A phenylalanine lies on a strand of the target, its backbone available for pairing with a binder and a lysine next in the chain. The target is a protein of the 4-hydroxybenzoyl-CoA thioesterase family from a Cyclobacteriaceae bacterium, and the design is an 87-residue minibinder.

Target sequence: MEGFNFKIPIQFRYSDFDMLGHLNSAQYMTLIELGRLSYFKATDWNLKDISNVVASFKIDYLEEIIPYTEVEVHVRVSKLGNKSFRMEYLMASPNEQVLFAKAESTQVCILRKDNSSILIPHDVRKSIASFEEI

Starting binder: GFVGFSFVPDTPAQKEFFNEFSDAIAEYIDDGATREELEELRQRLRDFAADQRENGGLSDDEAEELEAFERDAESLIDFLFEEAANQ

Predicted complex (target, then binder):
């Protein structure tokens, strides 16, 4: 996917699908979260005293996901603010010919102890900026 | 506490508002906001929601989603007012 340099493959289970054989809407959120957490692991996010929360989220459903569909979740950070950063997500086929969903979120860095907003930590900012070349 | 908002925008008007509103929220989180800016943002949210209820042709489920969005967005604006007051 153009502009995306990180992806994870998805392994589905029977319980991920509804009675009509379509991926449950709740599972879209779970898979996007998995992609986000995997991205943070790959970019050396230190999460002991510092976390981030979703301030805003939207998703566009484009093509149905049915059993045996192969899906990868592509993740990037598209904007770094002072305390916030924008993440974008694509759920796509491995050959990238089918786009199943697009999503975006605004994440806000917080202290775990009191959920107060804080600046993006310097080392995390540098790691993400270097990875994304922004 | 901190409360985020989400939405599944369908129409161009919904997409445009969501993008503008979420961008403003990110800016205000990053740079802070004046009381006047937060009051204006709250009014924009309420105007959008009222317009969608009156003119949006919403199903019952869509109306419930709009109500949840407005509630969560209002709570986030309240959080920003509290931050501004503590500066």
């Amino acid at each position: 996917m153009e502009g995306f340099n990180f992806k994870i493959p998805i392994q589905f289970r029977y319980s991920d699908f509804d009675m009509l054989g379509h991926l449950n809407s709740a599972q879209y959120m779970t898979l996007i979260e998995l992609g986000r957490l995997s991205y943070f692991k790959a970019t050396d996010w230190n999460l002991k005293d510092i976390s981030n929360v979703v301030a805003s989220f939207k998703i566009d459903y484009l093509e149905e996901i049915i059993p045996y569909t192969e899906v990868e979740v592509h993740v990037r950070v598209s904007k770094l603010g002072n305390k916030s950063f924008r993440m974008e997500y694509l759920m796509a086929s491995p050959n990238e010919q089918v786009l199943f969903a697009k999503a975006e979120s605004t994440q806000v860095c917080i202290l775990r102890k009191d959920n107060s907003s804080i600046l993006i930590p310097h080392d995390v900012r540098k790691s993400i900026a270097s990875f994304e070349e922004i | 506490g901190f409360v985020g908002f989400s939405f599944v925008p369908d129409t161009p008007a919904q997409k445009e508002f969501f993008n503008e509103f979420s961008d403003a929220i990110a800016e205000y989180i990053d740079d802070g906001a004046t009381r006047e800016e937060l009051e204006e943002l709250r009014q924009r949210l309420r105007d959008f929601a009222a317009d969608q209820r009156e003119n949006g042709g919403l199903s019952d489920d869509e109306a419930e989603e709009l109500e949840a969005f407005e509630r969560d967005a209002e709570s986030l604006i309240d959080f920003l007012f509290e931050e501004a007051a503590n500066q």

That phenylalanine is target F57. The binder lays a strand beside it, while its first helix reaches the target's G81–S84 turn. Each round mutates the incumbent, the best binder so far. All structures and outcomes here are computed, not measured in a laboratory.

## Round 1

What do F2I, D31N and L76M do to the starting binder?

Prediction: Together they are helpful, and all three enter the incumbent. Binder I2 still rests against target V53, A55 and V108, and binder N31 keeps the hydrogen bond to target N82. In the third helix, M76 packs against target A55, which leucine only grazed. Fuller hydrophobic coverage may explain the gain, but no mutation is isolated.

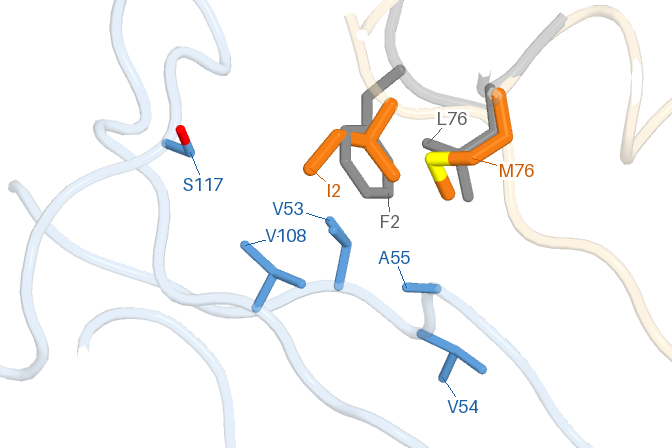
F2I and L76M near target V53, A55 and V108, with old side chains gray, new ones orange and target residues blue. Dashes in these pictures mark polar contacts in a single prediction; the description keeps to bonds found in a majority of the models.

## Round 2

How does the incumbent take I2M, G4F and D23E?

Prediction: The set is very harmful. Binder F4 gains packing, including against target M29 and F57, but binder M2 loses target V53. The longer acid at 23 also gives up the salt bridge to target R86. These losses may outweigh the added surface.

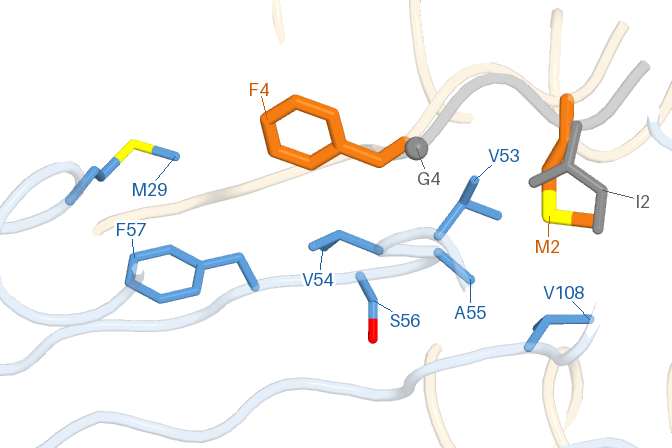
I2M and G4F beside target M29, V53, A55 and F57.

## Round 3

What follows from S6L, F7V and S22Q?

Prediction: They are strongly harmful. On the binder's strand, L6 reaches target M29 and V7 adds a backbone hydrogen bond to target I59. In its helix, Q22 bonds to target S56, while F18 leaves target F57. With so much gained, the contacts do not readily explain the drop.

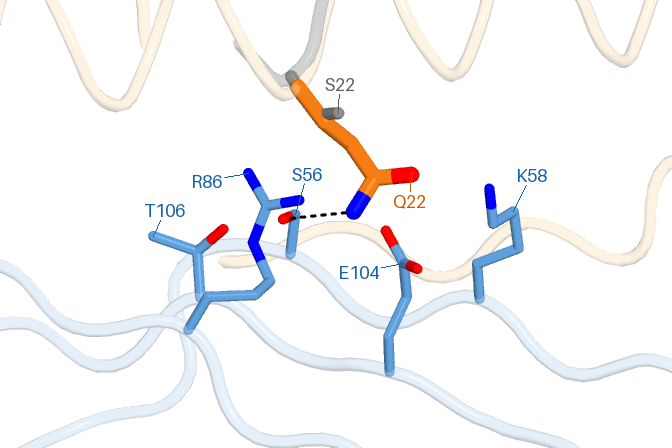
S22Q among target S56, K58 and R86.

## Round 4

Where do F5Y, S6D and F18L lead?

Prediction: The result is very harmful. The binder shifts, its positions 5 and 7 lose their backbone pairing with the target, and neither D6 nor L18 holds a steady contact. The disrupted pairing is a likely cause, though any of the mutations could be behind it.

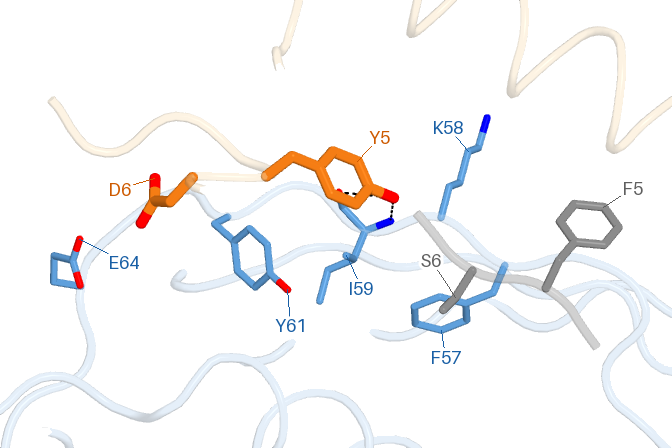
F5Y and S6D near target F57, K58 and I59, with the old binder laid onto the new pose.

## Round 5

What does F18H do alone?

Prediction: It is harmful. Histidine still lies against target K58, but trades packing on target F57 for a hydrogen bond to its backbone. Binder S22 gains a bond to target S56, and binder I2 loses target A55. A smaller, polar ring seems a poor substitute for phenylalanine here.

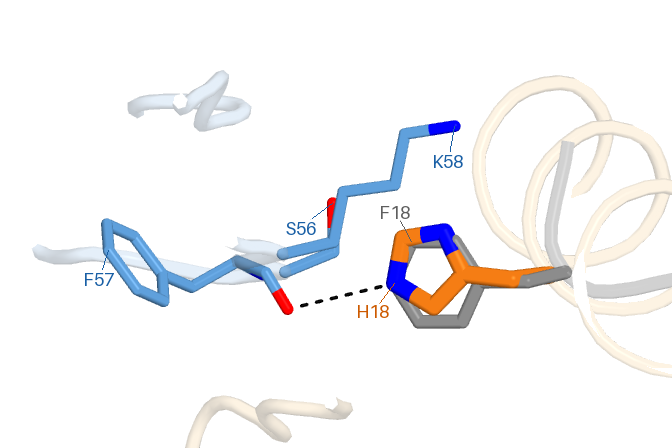
F18H beside target S56, F57 and K58.

## Round 6

How do P9N, N19E and D30K fare?

Prediction: They are severely harmful, leaving no reliable binding pose. Binder P9 and N19 previously met target K58, and binder D30 hydrogen-bonded to the backbone of target N82, K83 and S84. Lysine cannot accept such bonds, which may contribute.

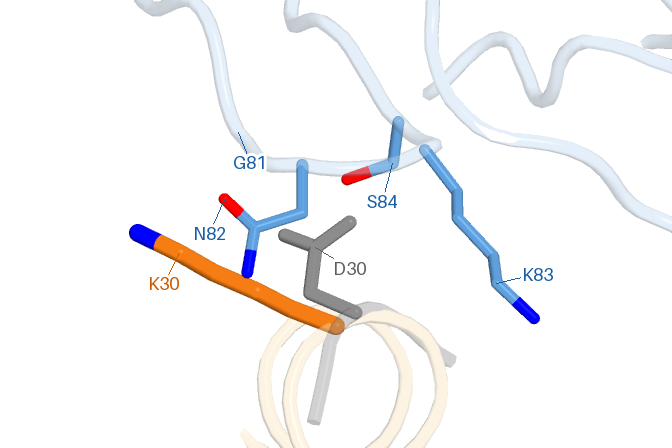
D30K at target G81–S84, with the variant laid onto the earlier pose.

## Round 7

What happens with F5G, F18W and D30N?

Prediction: This combination is very harmful, and the binder cannot be placed with confidence. Glycine removes the ring that lay against target S56 and may loosen the strand. Tryptophan adds bulk by target F57, and asparagine removes a charge at the turn. Their effects cannot be separated.

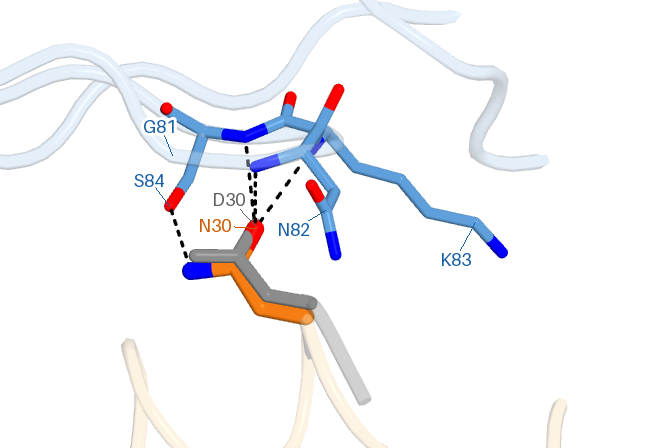
D30N with target G81, N82, K83 and S84.

## Round 8

What comes of F5Y, S6L and F18M?

Prediction: The trio is strongly harmful. Binder Y5 keeps its strand pairing and binder L6 reaches target M29, but M18 makes no lasting contact. Binder I2 and P9 also lose target A55 and K58, respectively. Pairing apparently needs the surrounding packing too.

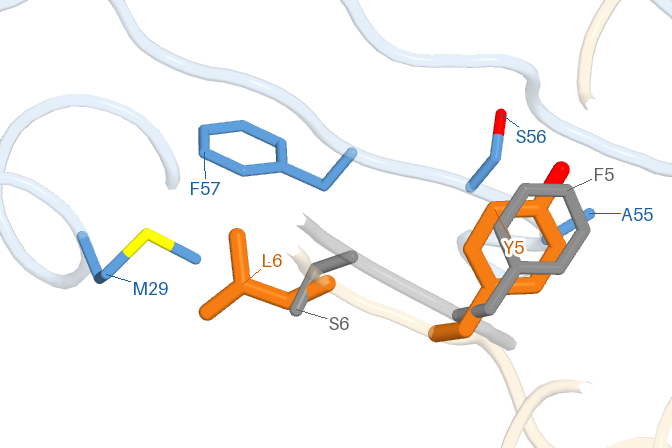
F5Y and S6L near target M29, A55, S56 and F57.

## Round 9

What does D30N do by itself?

Prediction: It is very harmful. Asparagine keeps aspartate's contacts with the target turn, although binder I2 loses target A55 and binder I29 loses target K83. Since the shape barely changes, charge probably matters: a carboxylate suits backbone NH groups and a nearby lysine better than a neutral amide does.

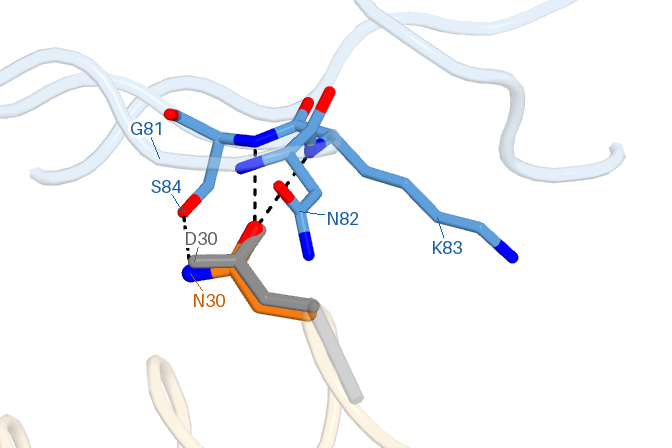
D30N against the target's G81–S84 turn.

## Round 10

How does D30L compare with the incumbent?

Prediction: Leucine is severely harmful, and no dependable pose emerges. It branches like aspartate, but its side chain cannot hydrogen-bond, so it presumably leaves the target's polar turn unsatisfied.

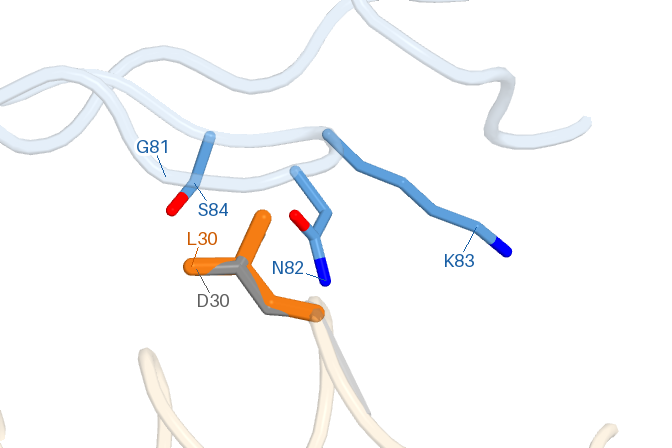
D30L at target G81–S84, superimposed on the earlier pose.

## Round 11

What about D30H?

Prediction: This too is very harmful, with the binder's placement left uncertain. Histidine can hydrogen-bond, but its bulkier, mostly neutral ring probably cannot reproduce aspartate's fit to the turn.

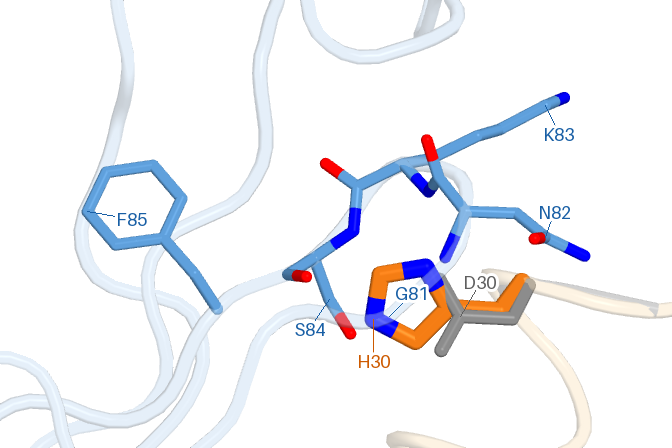
D30H near target G81–F85, laid onto the earlier pose.

## Round 12

What is the effect of F7H, V8A and F18A?

Prediction: The effect is strongly harmful. The pose moves, binder H7 loses its pairing with target F57, and binder A8 meets target F57 instead of Y61. Binder A18 has no steady partner, and binder I2 and F5 lose contacts too. Shrinking several hydrophobic side chains may leave the strand poorly supported.

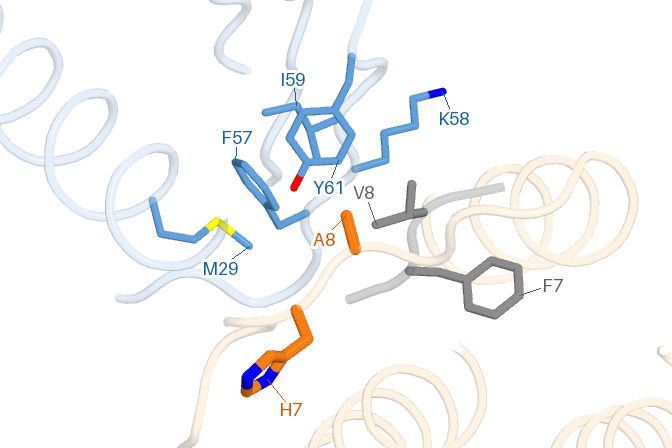
V8A and F7H near target M29, F57 and Y61.

## Round 13

How do G4Q, I29T and D30T turn out?

Prediction: They are very harmful, yielding no trustworthy pose. Threonine offers less hydrophobic surface where binder I29 lay against target K83 and V108, and no charge at 30. The latter fits the earlier single mutations, though G4Q and I29T may also contribute.

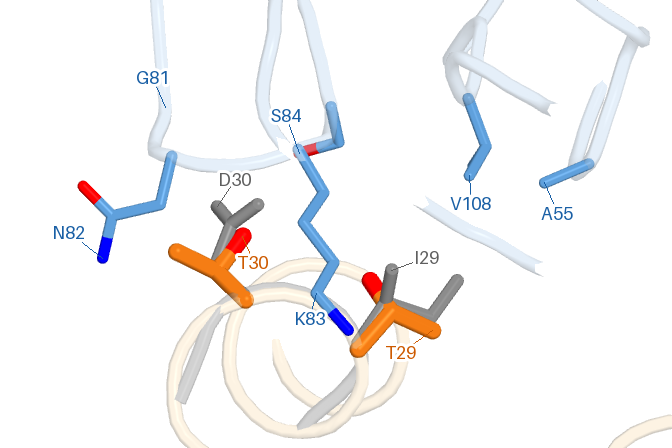
D30T and I29T near target G81–S84 and V108, laid onto the earlier pose.

## Round 14

What do G4I, F7Y and N31A bring?

Prediction: As a group they are strongly harmful. Binder I4 gains packing on target V54, but binder Y7 loses its backbone bond to target F57. Alanine at 31 drops the bond to target N82, and binder M76 leaves target A55. The new packing seems too little compensation.

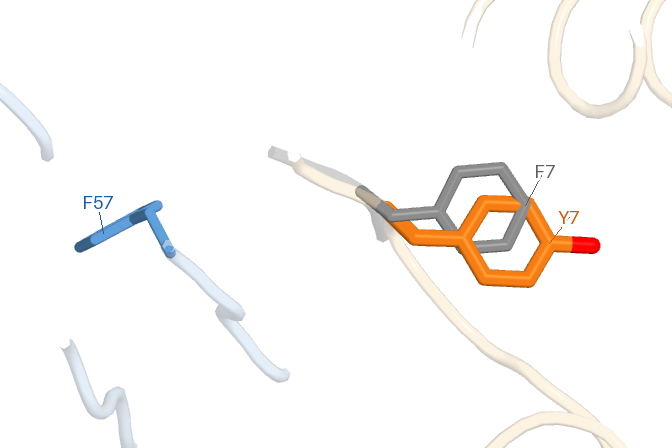
F7Y beside target F57.

## Round 15

What does the charge reversal K15E do?

Prediction: It is helpful and joins the incumbent. The lysine in the binder's first helix had no stable target contact, whereas glutamate forms a salt bridge with target K58. Binder S22 also gains a hydrogen bond to target S56. Replacing a like charge with an opposite one plausibly explains the improvement.

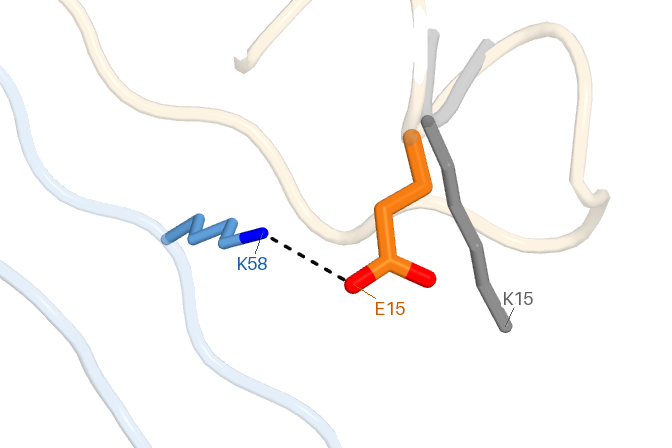
K15E beside target K58.

## Round 16

How does the new incumbent respond to F5W, D23W and D30E?

Prediction: The set is severely harmful, and no convincing pose remains. Tryptophan enlarges the side chain by target A55 and S56, and at 23 it removes the acid paired with target R86. Glutamate keeps the charge at 30 but may be too long for the turn; this round cannot tell.

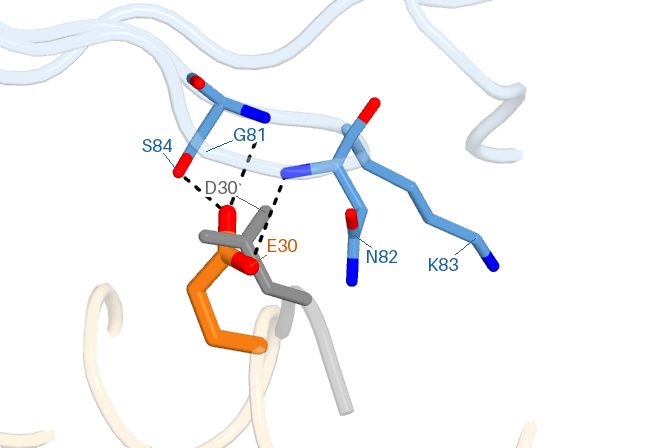
D30E at target G81–S84.

## Round 17

What does F18M do alone?

Prediction: It is harmful, so the incumbent stands. Methionine keeps touching target K58 but loses target F57, and binder S22 loses its bond to target S56. As with histidine, the missing phenylalanine packing is a likely reason.

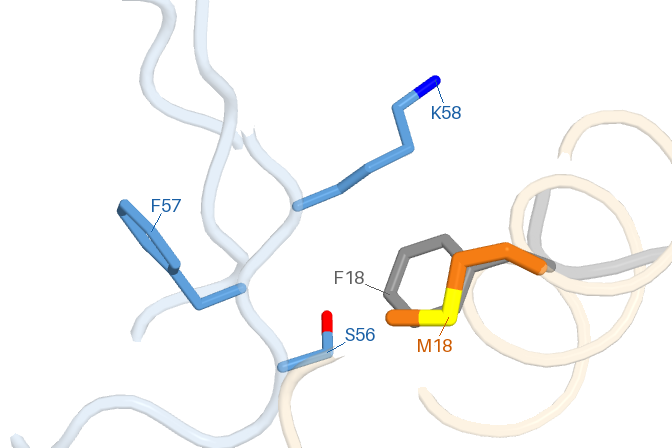
F18M near target S56, F57 and K58.

## What the target wants

The best design carries F2I, K15E, D31N and L76M. It is predicted to be far better than the start, with a confidently modelled interface.

Final binder: GIVGFSFVPDTPAQEEFFNEFSDAIAEYIDNGATREELEELRQRLRDFAADQRENGGLSDDEAEELEAFERDAESMIDFLFEEAANQ

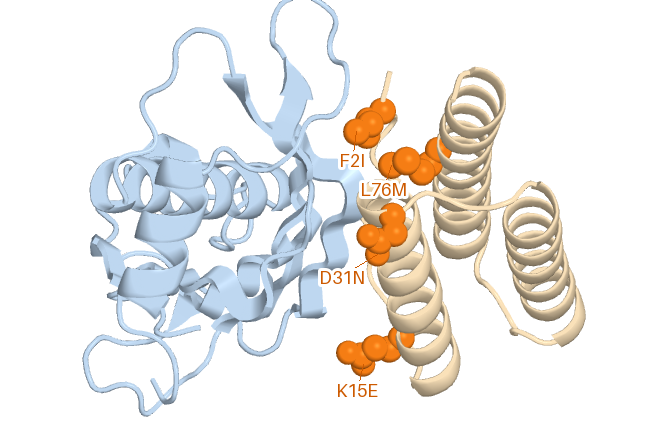
The final complex, with the target pale blue, the binder pale orange and side chains that differ from the start as orange spheres.

The predictions favor a binder strand whose F5 and F7 pair with the backbone of target A55 and F57. Hydrophobic binder residues I2, I29 and M76 cover the target patch of V53, A55 and V108. At binder position 18, phenylalanine packed against target F57 and K58 does better than histidine or methionine.

They also favor well-placed acids on the binder: D30 at the target's G81–S84 turn, E15 facing target K58 and, less certainly because it never changes alone, D23 facing target R86. Aspartate at 30 has the strongest support, since even asparagine is predicted to be very harmful.

The changes to avoid are those that replace D30 or F18, disturb the strand pairing, or buy new contacts at the cost of established ones.